# Mutating a minibinder against a RelE/ParE family toxin

The target was a type II toxin-antitoxin system RelE/ParE family toxin from Campylobacterales.

Target sequence: MAMSYNIAYEKKVIKFLKKLAKSAPREFVKIDIFLNESLATCENPCTLPNAKHLQGFNDNRYRWRLGDYRIIGIVKNDTFQVIQIIKVAKRDENTYKGL

Starting binder sequence: EEEEEEDEEVLEAFKELSRRSLKRLKKKLKKLRKKSAGKRDSKKEKIIDKLVDAVDEQADKVDEVEDDDDGSFVRLLNIRIRISKINRLLRALQ

This is the structural model for those sequences.
């Protein structure tokens, strides 16, 4: 079937990805392929083997593990199927800071 | 040298993924355009036409990305962000 989820980015995430695309383009592409070719096209992003539900928030917040990186997003499945990416960080670099 | 060749292969694969996304998006917009014409919704038709133009512009930008451009991957990120925004607007029109 067609793509299931639209990937949206918070402003800080775009800034991080632009810096990553310059400093580590291979890591950037791996992250982009995961977001747009795996996460966006799967039937249920919440049940992926690298997914973890983050408790203690008033939204549907998940973390996906991708190599040295952690991707944090809010899964919205109301009128539109959207995953709002709110943080991308390297493991051990204040992964959950400011959530 | 070998690392540079792998970067070129990664870049070309990324460009191809972007082209496929844009082609699919344009096809969806054209289908919606037909439905809007049948309902004689001129405001929706104008919005869809602007989105088709935006898709064509992004396709041209993908083709303009070169292997020896310092910002090749940043340019492709910007294109992927624009594709996502266009897709969101398409879904809102449905």
């Amino acid at each position: 079937m067609a793509m299931s989820y639209n990937i949206a980015y918070e402003k800080k995430v775009i800034k991080f990805l632009k810096k990553l695309a310059k400093s580590a383009p291979r890591e950037f592409v791996k992250i982009d392929i995961f977001l747009n070719e795996s996460l966006a096209t799967c039937e249920n992003p919440c049940t992926l083997p690298n997914a973890k539900h983050l408790q203690g928030f008033n939204d549907n917040r998940y973390r996906w593990r991708l190599g040295d990186y952690r991707i944090i997003g809010i899964v919205k499945n109301d009128t539109f199927q959207v995953i709002q990416i709110i943080k991308v960080a390297k493991r051990d670099e204040n992964t959950y800071k400011g959530l | 040298e070998e690392e540079e060749e792998e970067d070129e292969e990664v870049l070309e694969a990324f460009k191809e993924l972007s082209r496929r996304s844009l082609k699919r998006l344009k096809k969806k917009l054209k289908k919606l355009r037909k439905k809007s014409a049948g309902k004689r919704d001129s405001k929706k038709e104008k919005i869809i036409d602007k989105l088709v133009d935006a898709v064509d512009e992004q396709a041209d930008k993908v083709d303009e990305v070169e292997d020896d451009d310092d910002g090749s991957f940043v340019r492709l990120l910007n294109i992927r962000i624009r594709i996502s925004k266009i897709n969101r607007l398409l879904r809102a029109l449905q």

Every structure here was predicted, and every effect was computed from the modelled interface rather than measured.

## R88A

R88 lay in the binder's third helix. Its contacts were unknown, because the starting design could not be placed reliably on the target. The predicted effect of alanine was positive, and the variant became the template for further mutations. The backbone of A88 hydrogen-bonded to target N6. A small side chain may have let the helix approach this target strand more closely.

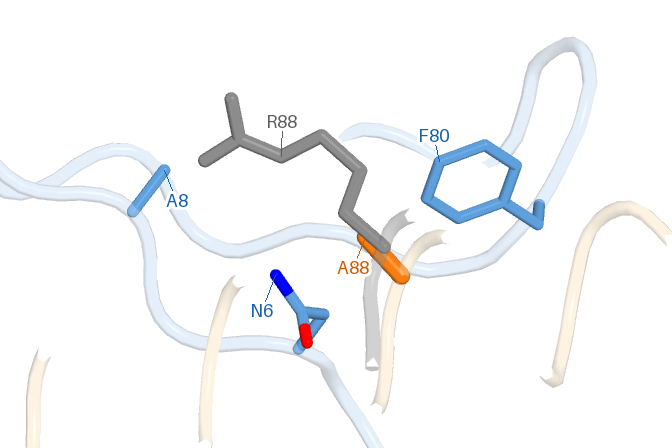
R88A is shown near target N6, A8 and F80, with the old side chain gray, the new one orange and target residues blue. Dashes in these pictures mark polar contacts in a single prediction; some don't hold up in repeat predictions, and the text doesn't count them.

## R80E/R91W

Both mutations replaced arginines in helix 3. R80 had formed salt bridges with target D32 and E37 and rested against N36, while R91 had hydrogen-bonded to target S4 and touched F80. The variant ranked lower and was discarded. It had no dependable pose. Charge repulsion at 80 or bulk at 91 could have been responsible.

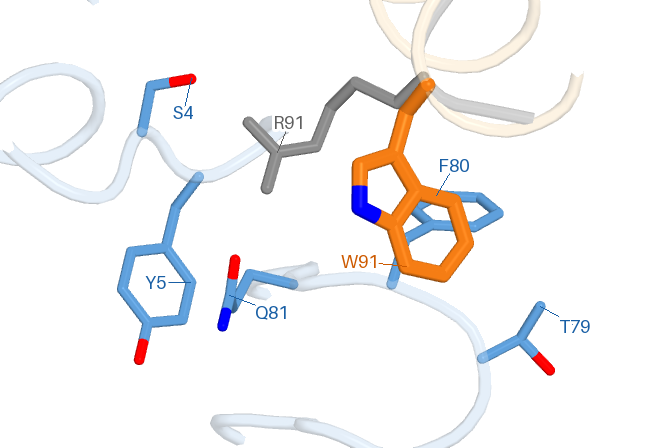
R91W, overlaid on the earlier design's pose, is shown with target S4, Y5 and F80.

## R91S

Serine alone replaced R91, the partner of target S4 and F80. This variant scored above the template and took its place. S91 gave up the bonds to S4 but still touched F80. Binder K28 now bonded to S4, and binder S84 and N87 met target Y9 and N6, although some contacts elsewhere lapsed. The shorter side chain may have helped the helix settle along the strand.

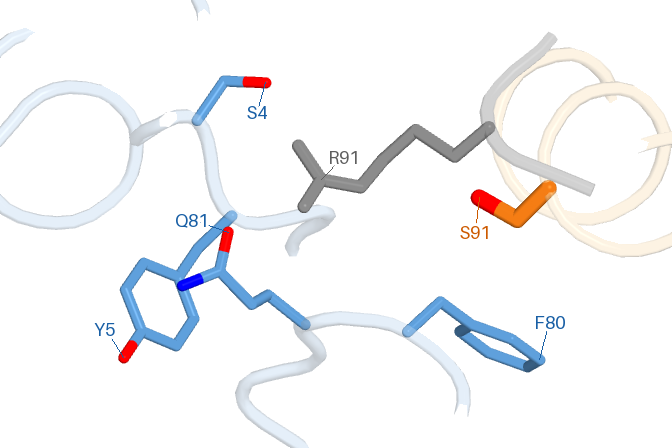
R91S is shown with target S4, Y5, F80 and Q81.

## V10L

In helix 1, V10 had touched only target V29. With leucine the design ranked higher, and the mutation was carried forward. L10 reached target P25 and R26 as well as V29, so its extra length probably covered more of this largely nonpolar patch.

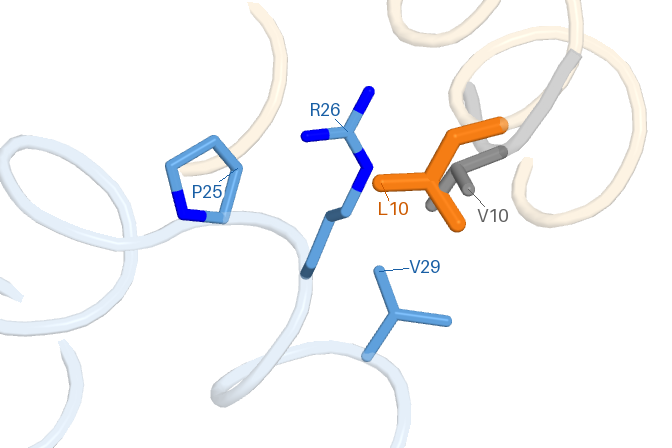
V10L is shown with target P25, R26 and V29.

## E6D/R80Y

E6, in helix 1, had formed a salt bridge with target R26. R80 had paired with target D32 and leaned on N36. The predicted effect was strongly negative, and the template stayed. The variant could not be positioned with confidence. Shortening one partner and removing the other's charge may have disrupted both salt bridges, but the two effects could not be separated.

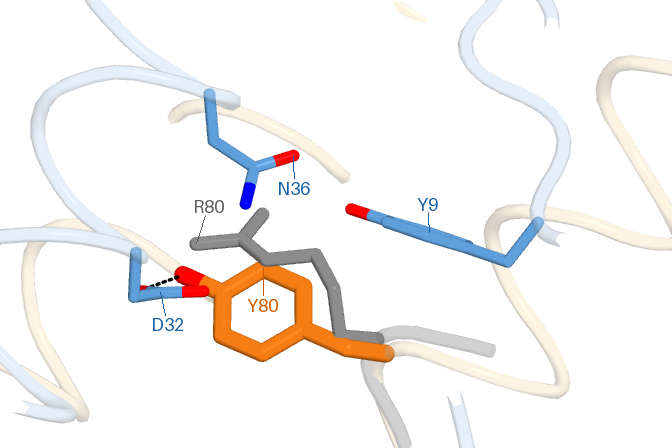
R80Y is shown with target Y9, D32 and N36.

## E3K/R80E

Two charges were reversed: E3 in helix 1, which had only grazed target R26, and R80, the partner of target D32. The variant scored far below the template and was dropped. K3 touched R26 and made a backbone hydrogen bond with it, while E80 sat close to the equally negative D32. Binder L10, F14 and F73 each lost a nonpolar contact. Repulsion at 80 was a plausible cause, though K3 may have contributed.

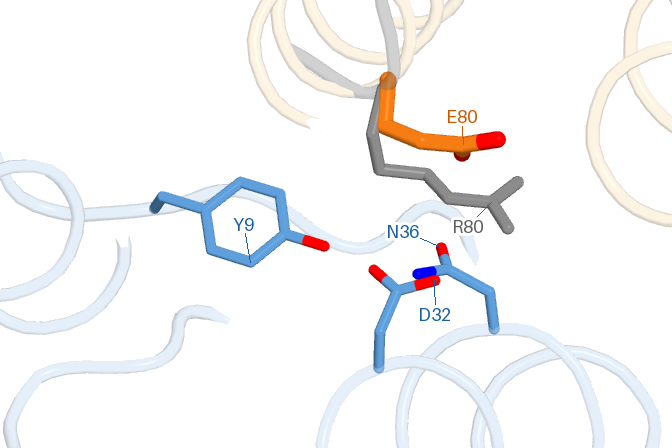
R80E is shown with target Y9, D32 and N36.

## R80W

Tryptophan replaced R80, which had been in contact with target D32 and N36. The ranking was essentially unchanged, so arginine stayed. W80 hydrogen-bonded to D32 and lay against target Y9, L17 and F28, and the binder shifted, trading several contacts for others. The new packing apparently offset the lost salt bridge, suggesting that a positive charge was not essential here.

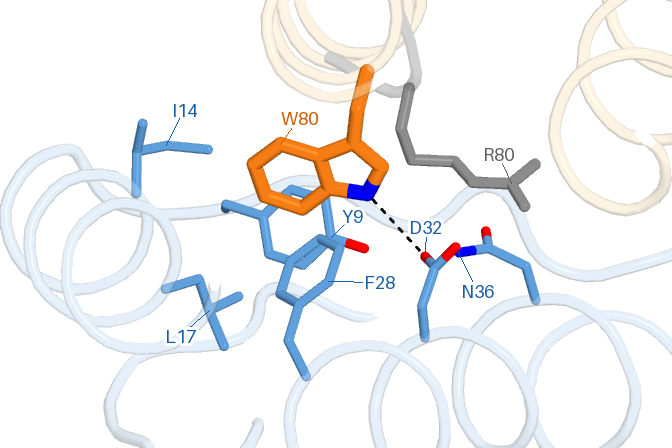
R80W is shown with target Y9, L17, F28 and D32.

## E6K/S84N

E6 had paired with target R26. S84, in helix 3, had hydrogen-bonded to the backbone of target I7 and touched Y9. The variant ranked far higher and became the template.

K6 lay against R26 without a salt bridge. N84 kept the bond to I7 and added one to target N36, while the A88 backbone and S91 gained bonds to target N6. Binder R20 lost a salt bridge to target E37. The asparagine amide may have helped by linking a target strand and helix, but neither mutation could be credited alone.

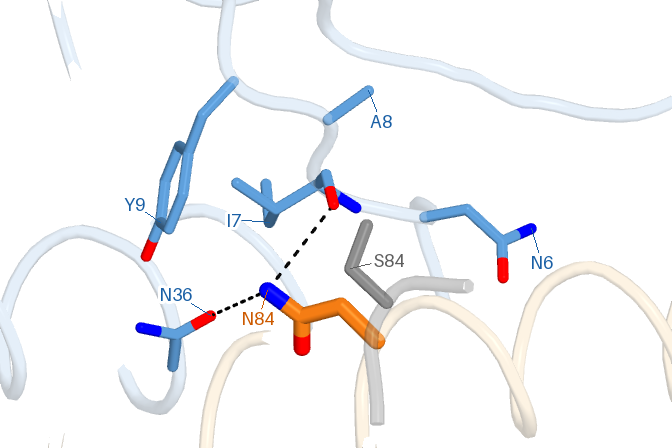
S84N is shown with target N6, I7, Y9 and N36.

## N78D

N78, in helix 3, had made only marginal contact with target K18. Aspartate scored level with the template and was not kept. D78 formed a salt bridge with K18 and binder R80 gained one with target E37, but binder D7 lost its own with target R26. These changes may have cancelled, and exposed ion pairs often add little because water competes for them.

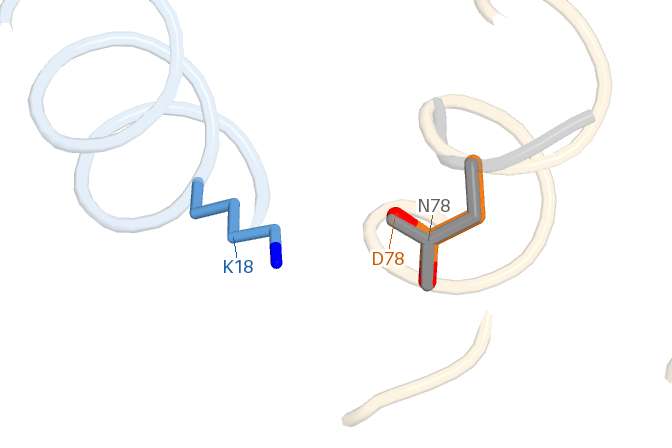
N78D is shown with target K18.

## F73V/L77F

These residues sat one turn apart in helix 3. F73 had covered target A21, P25, F28 and V29, and L77 had touched target L17, K18 and F28. Together the mutations had a negative predicted effect and were set aside. V73 no longer reached V29, whereas F77 added target Y9 and I14. Extra bulk at 77 seemingly could not make up for the smaller side chain at 73.

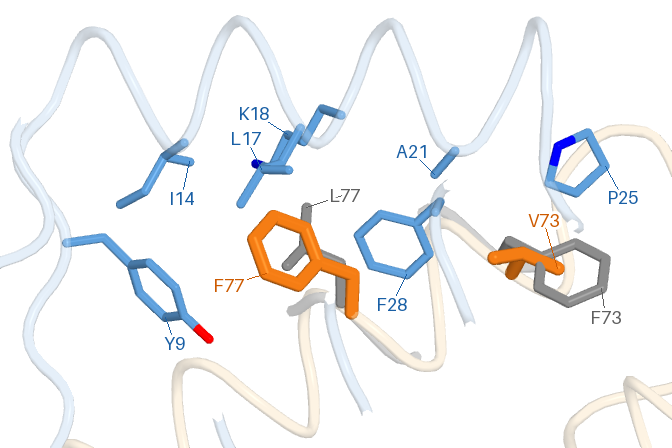
F73V and L77F are shown with target Y9, I14, L17, K18, A21, P25 and F28.

## F73V

Valine alone replaced the ring that had spanned target A21, P25, F28 and V29. The variant ranked far lower, and F73 was retained. V73 reached only A21 and F28, and binder L10 also lost contact with V29. The ring probably filled this hydrophobic patch and supported the neighboring packing. This pointed to F73V as the costly part of the preceding pair.

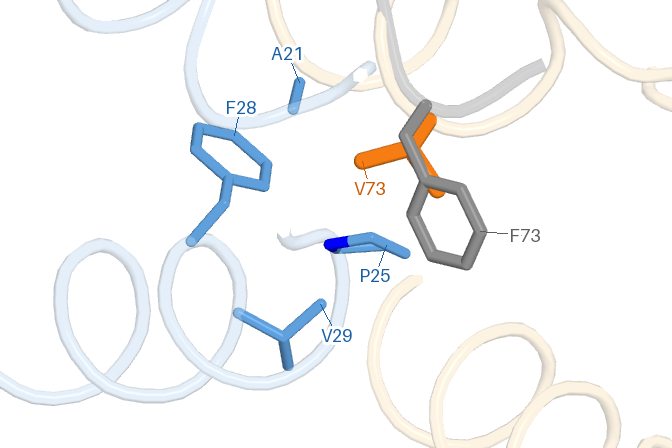
F73V is shown with target A21, P25, F28 and V29.

## E1Q

E1, in the loop at the binder's N-terminus, had no lasting contact with the target. The predicted effect of glutamine was neutral, and the template was unchanged. Q1 also stayed clear of the target, which likely explained why the charge mattered so little.

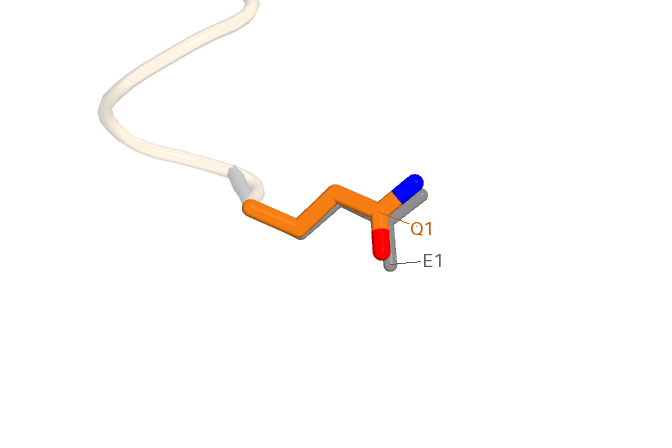
E1Q is shown with no target residue near enough to be drawn.

## L77F

L77, which had rested on target L17, K18 and F28, became phenylalanine with F73 in place. The variant scored about the same as the template, so leucine remained. F77 kept those contacts and added target Y9 and I14, while binder N78 and N84 gained hydrogen bonds to target K18 and Y9. The site appeared to accept either hydrophobic residue, and the contacts did not explain the lack of gain.

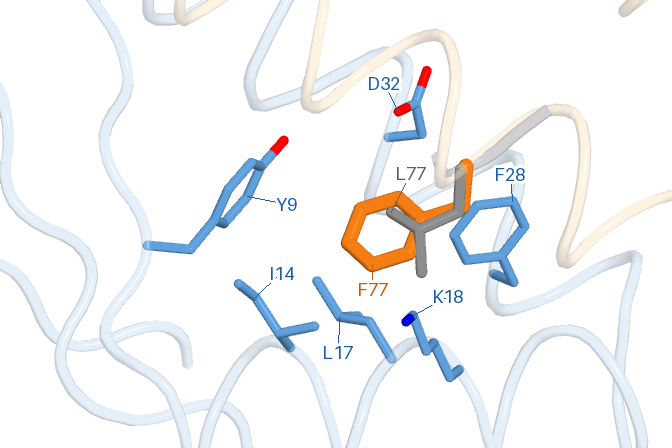
L77F is shown with target Y9, I14, L17, K18 and F28.

## K6V

K6 had lain against target R26. Valine left the ranking about where it was and was not adopted. V6 had no persistent target contact, so the lysine's contact seemed dispensable. This hinted that the earlier gain from E6K/S84N came from N84 or from removing the glutamate.

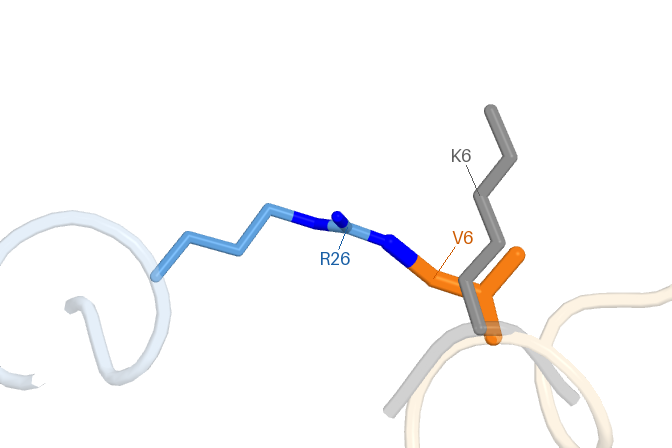
K6V is shown with target R26.

## R24V

R24, in helix 1, had formed a salt bridge with target E37. The predicted effect of valine was negligible, and arginine was kept. V24 made no regular target contact, binder K6 left target R26, and binder N87 gained a hydrogen bond to target N6. The salt bridge apparently contributed little, or the new bond compensated.

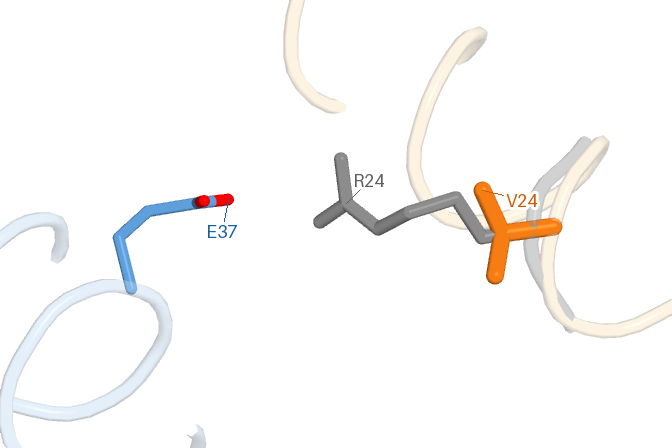
R24V is shown with target E37.

## L10V/K28I

Both mutations fell in helix 1, where L10 had covered target P25, R26 and V29, and K28 had just brushed target S4. The variant scored below the template and was dropped. V10 touched only V29, and I28 made no stable contact. Binder D7 lost its salt bridge to target R26, and binder L17 and R24 lost contact with target E37. Given the earlier gain from V10L alone, the reversion was the likelier cause, though K28I was not tested separately.

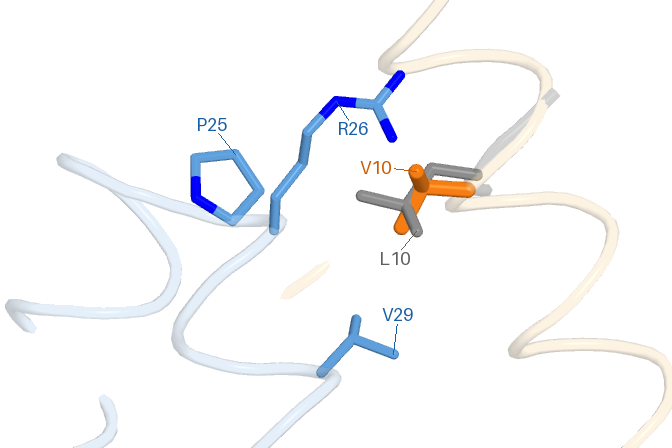
L10V is shown with target P25, R26 and V29.

## N87Q

N87, in helix 3, had only skimmed target N6. The glutamine variant ranked alongside the template and was not carried forward. Q87 lightly touched target M3 and N6, while binder K6, D7 and L17 each lost a contact. The longer amide seemed to find no firm partner.

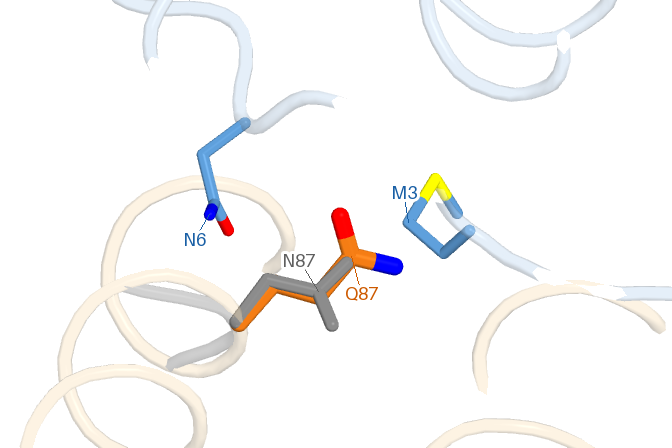
N87Q is shown with target M3 and N6.

## The final design

The best design was the template established by E6K/S84N, which also carried V10L, R88A and R91S. It ranked far higher than the start and had a confidently predicted interface.

Final binder sequence: EEEEEKDEELLEAFKELSRRSLKRLKKKLKKLRKKSAGKRDSKKEKIIDKLVDAVDEQADKVDEVEDDDDGSFVRLLNIRIRINKINALLSALQ

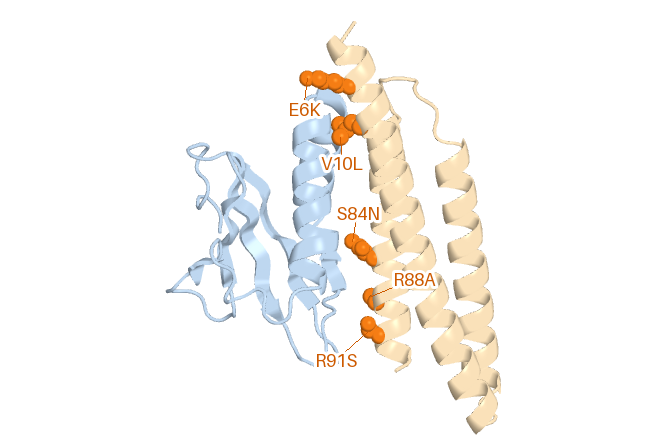
The whole final complex is shown with the target pale blue, the binder pale orange and the side chains that differ from the start as orange spheres.

## What the predictions favored for this target

The predictions favored large hydrophobic side chains against the target's helical surface. Binder F73 and L10 covered the patch around target P25 and V29, and valine did worse at both positions. Binder position 77 accepted leucine or phenylalanine. Binder F14, V74 and I81 extended the packing but were never varied.

Near target N6 and F80, the predictions favored small residues over arginine, namely alanine at binder position 88 and serine at 91. Asparagine at 84 linked the target I7 backbone to N36, although its benefit was seen only together with E6K.

Opposite target D32, binder position 80 suited arginine and tolerated tryptophan in a shifted pose. Variants with glutamate or tyrosine there ranked lower, always with a second mutation present. Single changes at binder positions 1, 6, 24, 78 and 87 made little difference, even when they added or removed a salt bridge. The changes to avoid, by these predictions, were shrinking the hydrophobic residues at 10 and 73, restoring arginine at 88 or 91, and probably placing a negative charge beside target D32.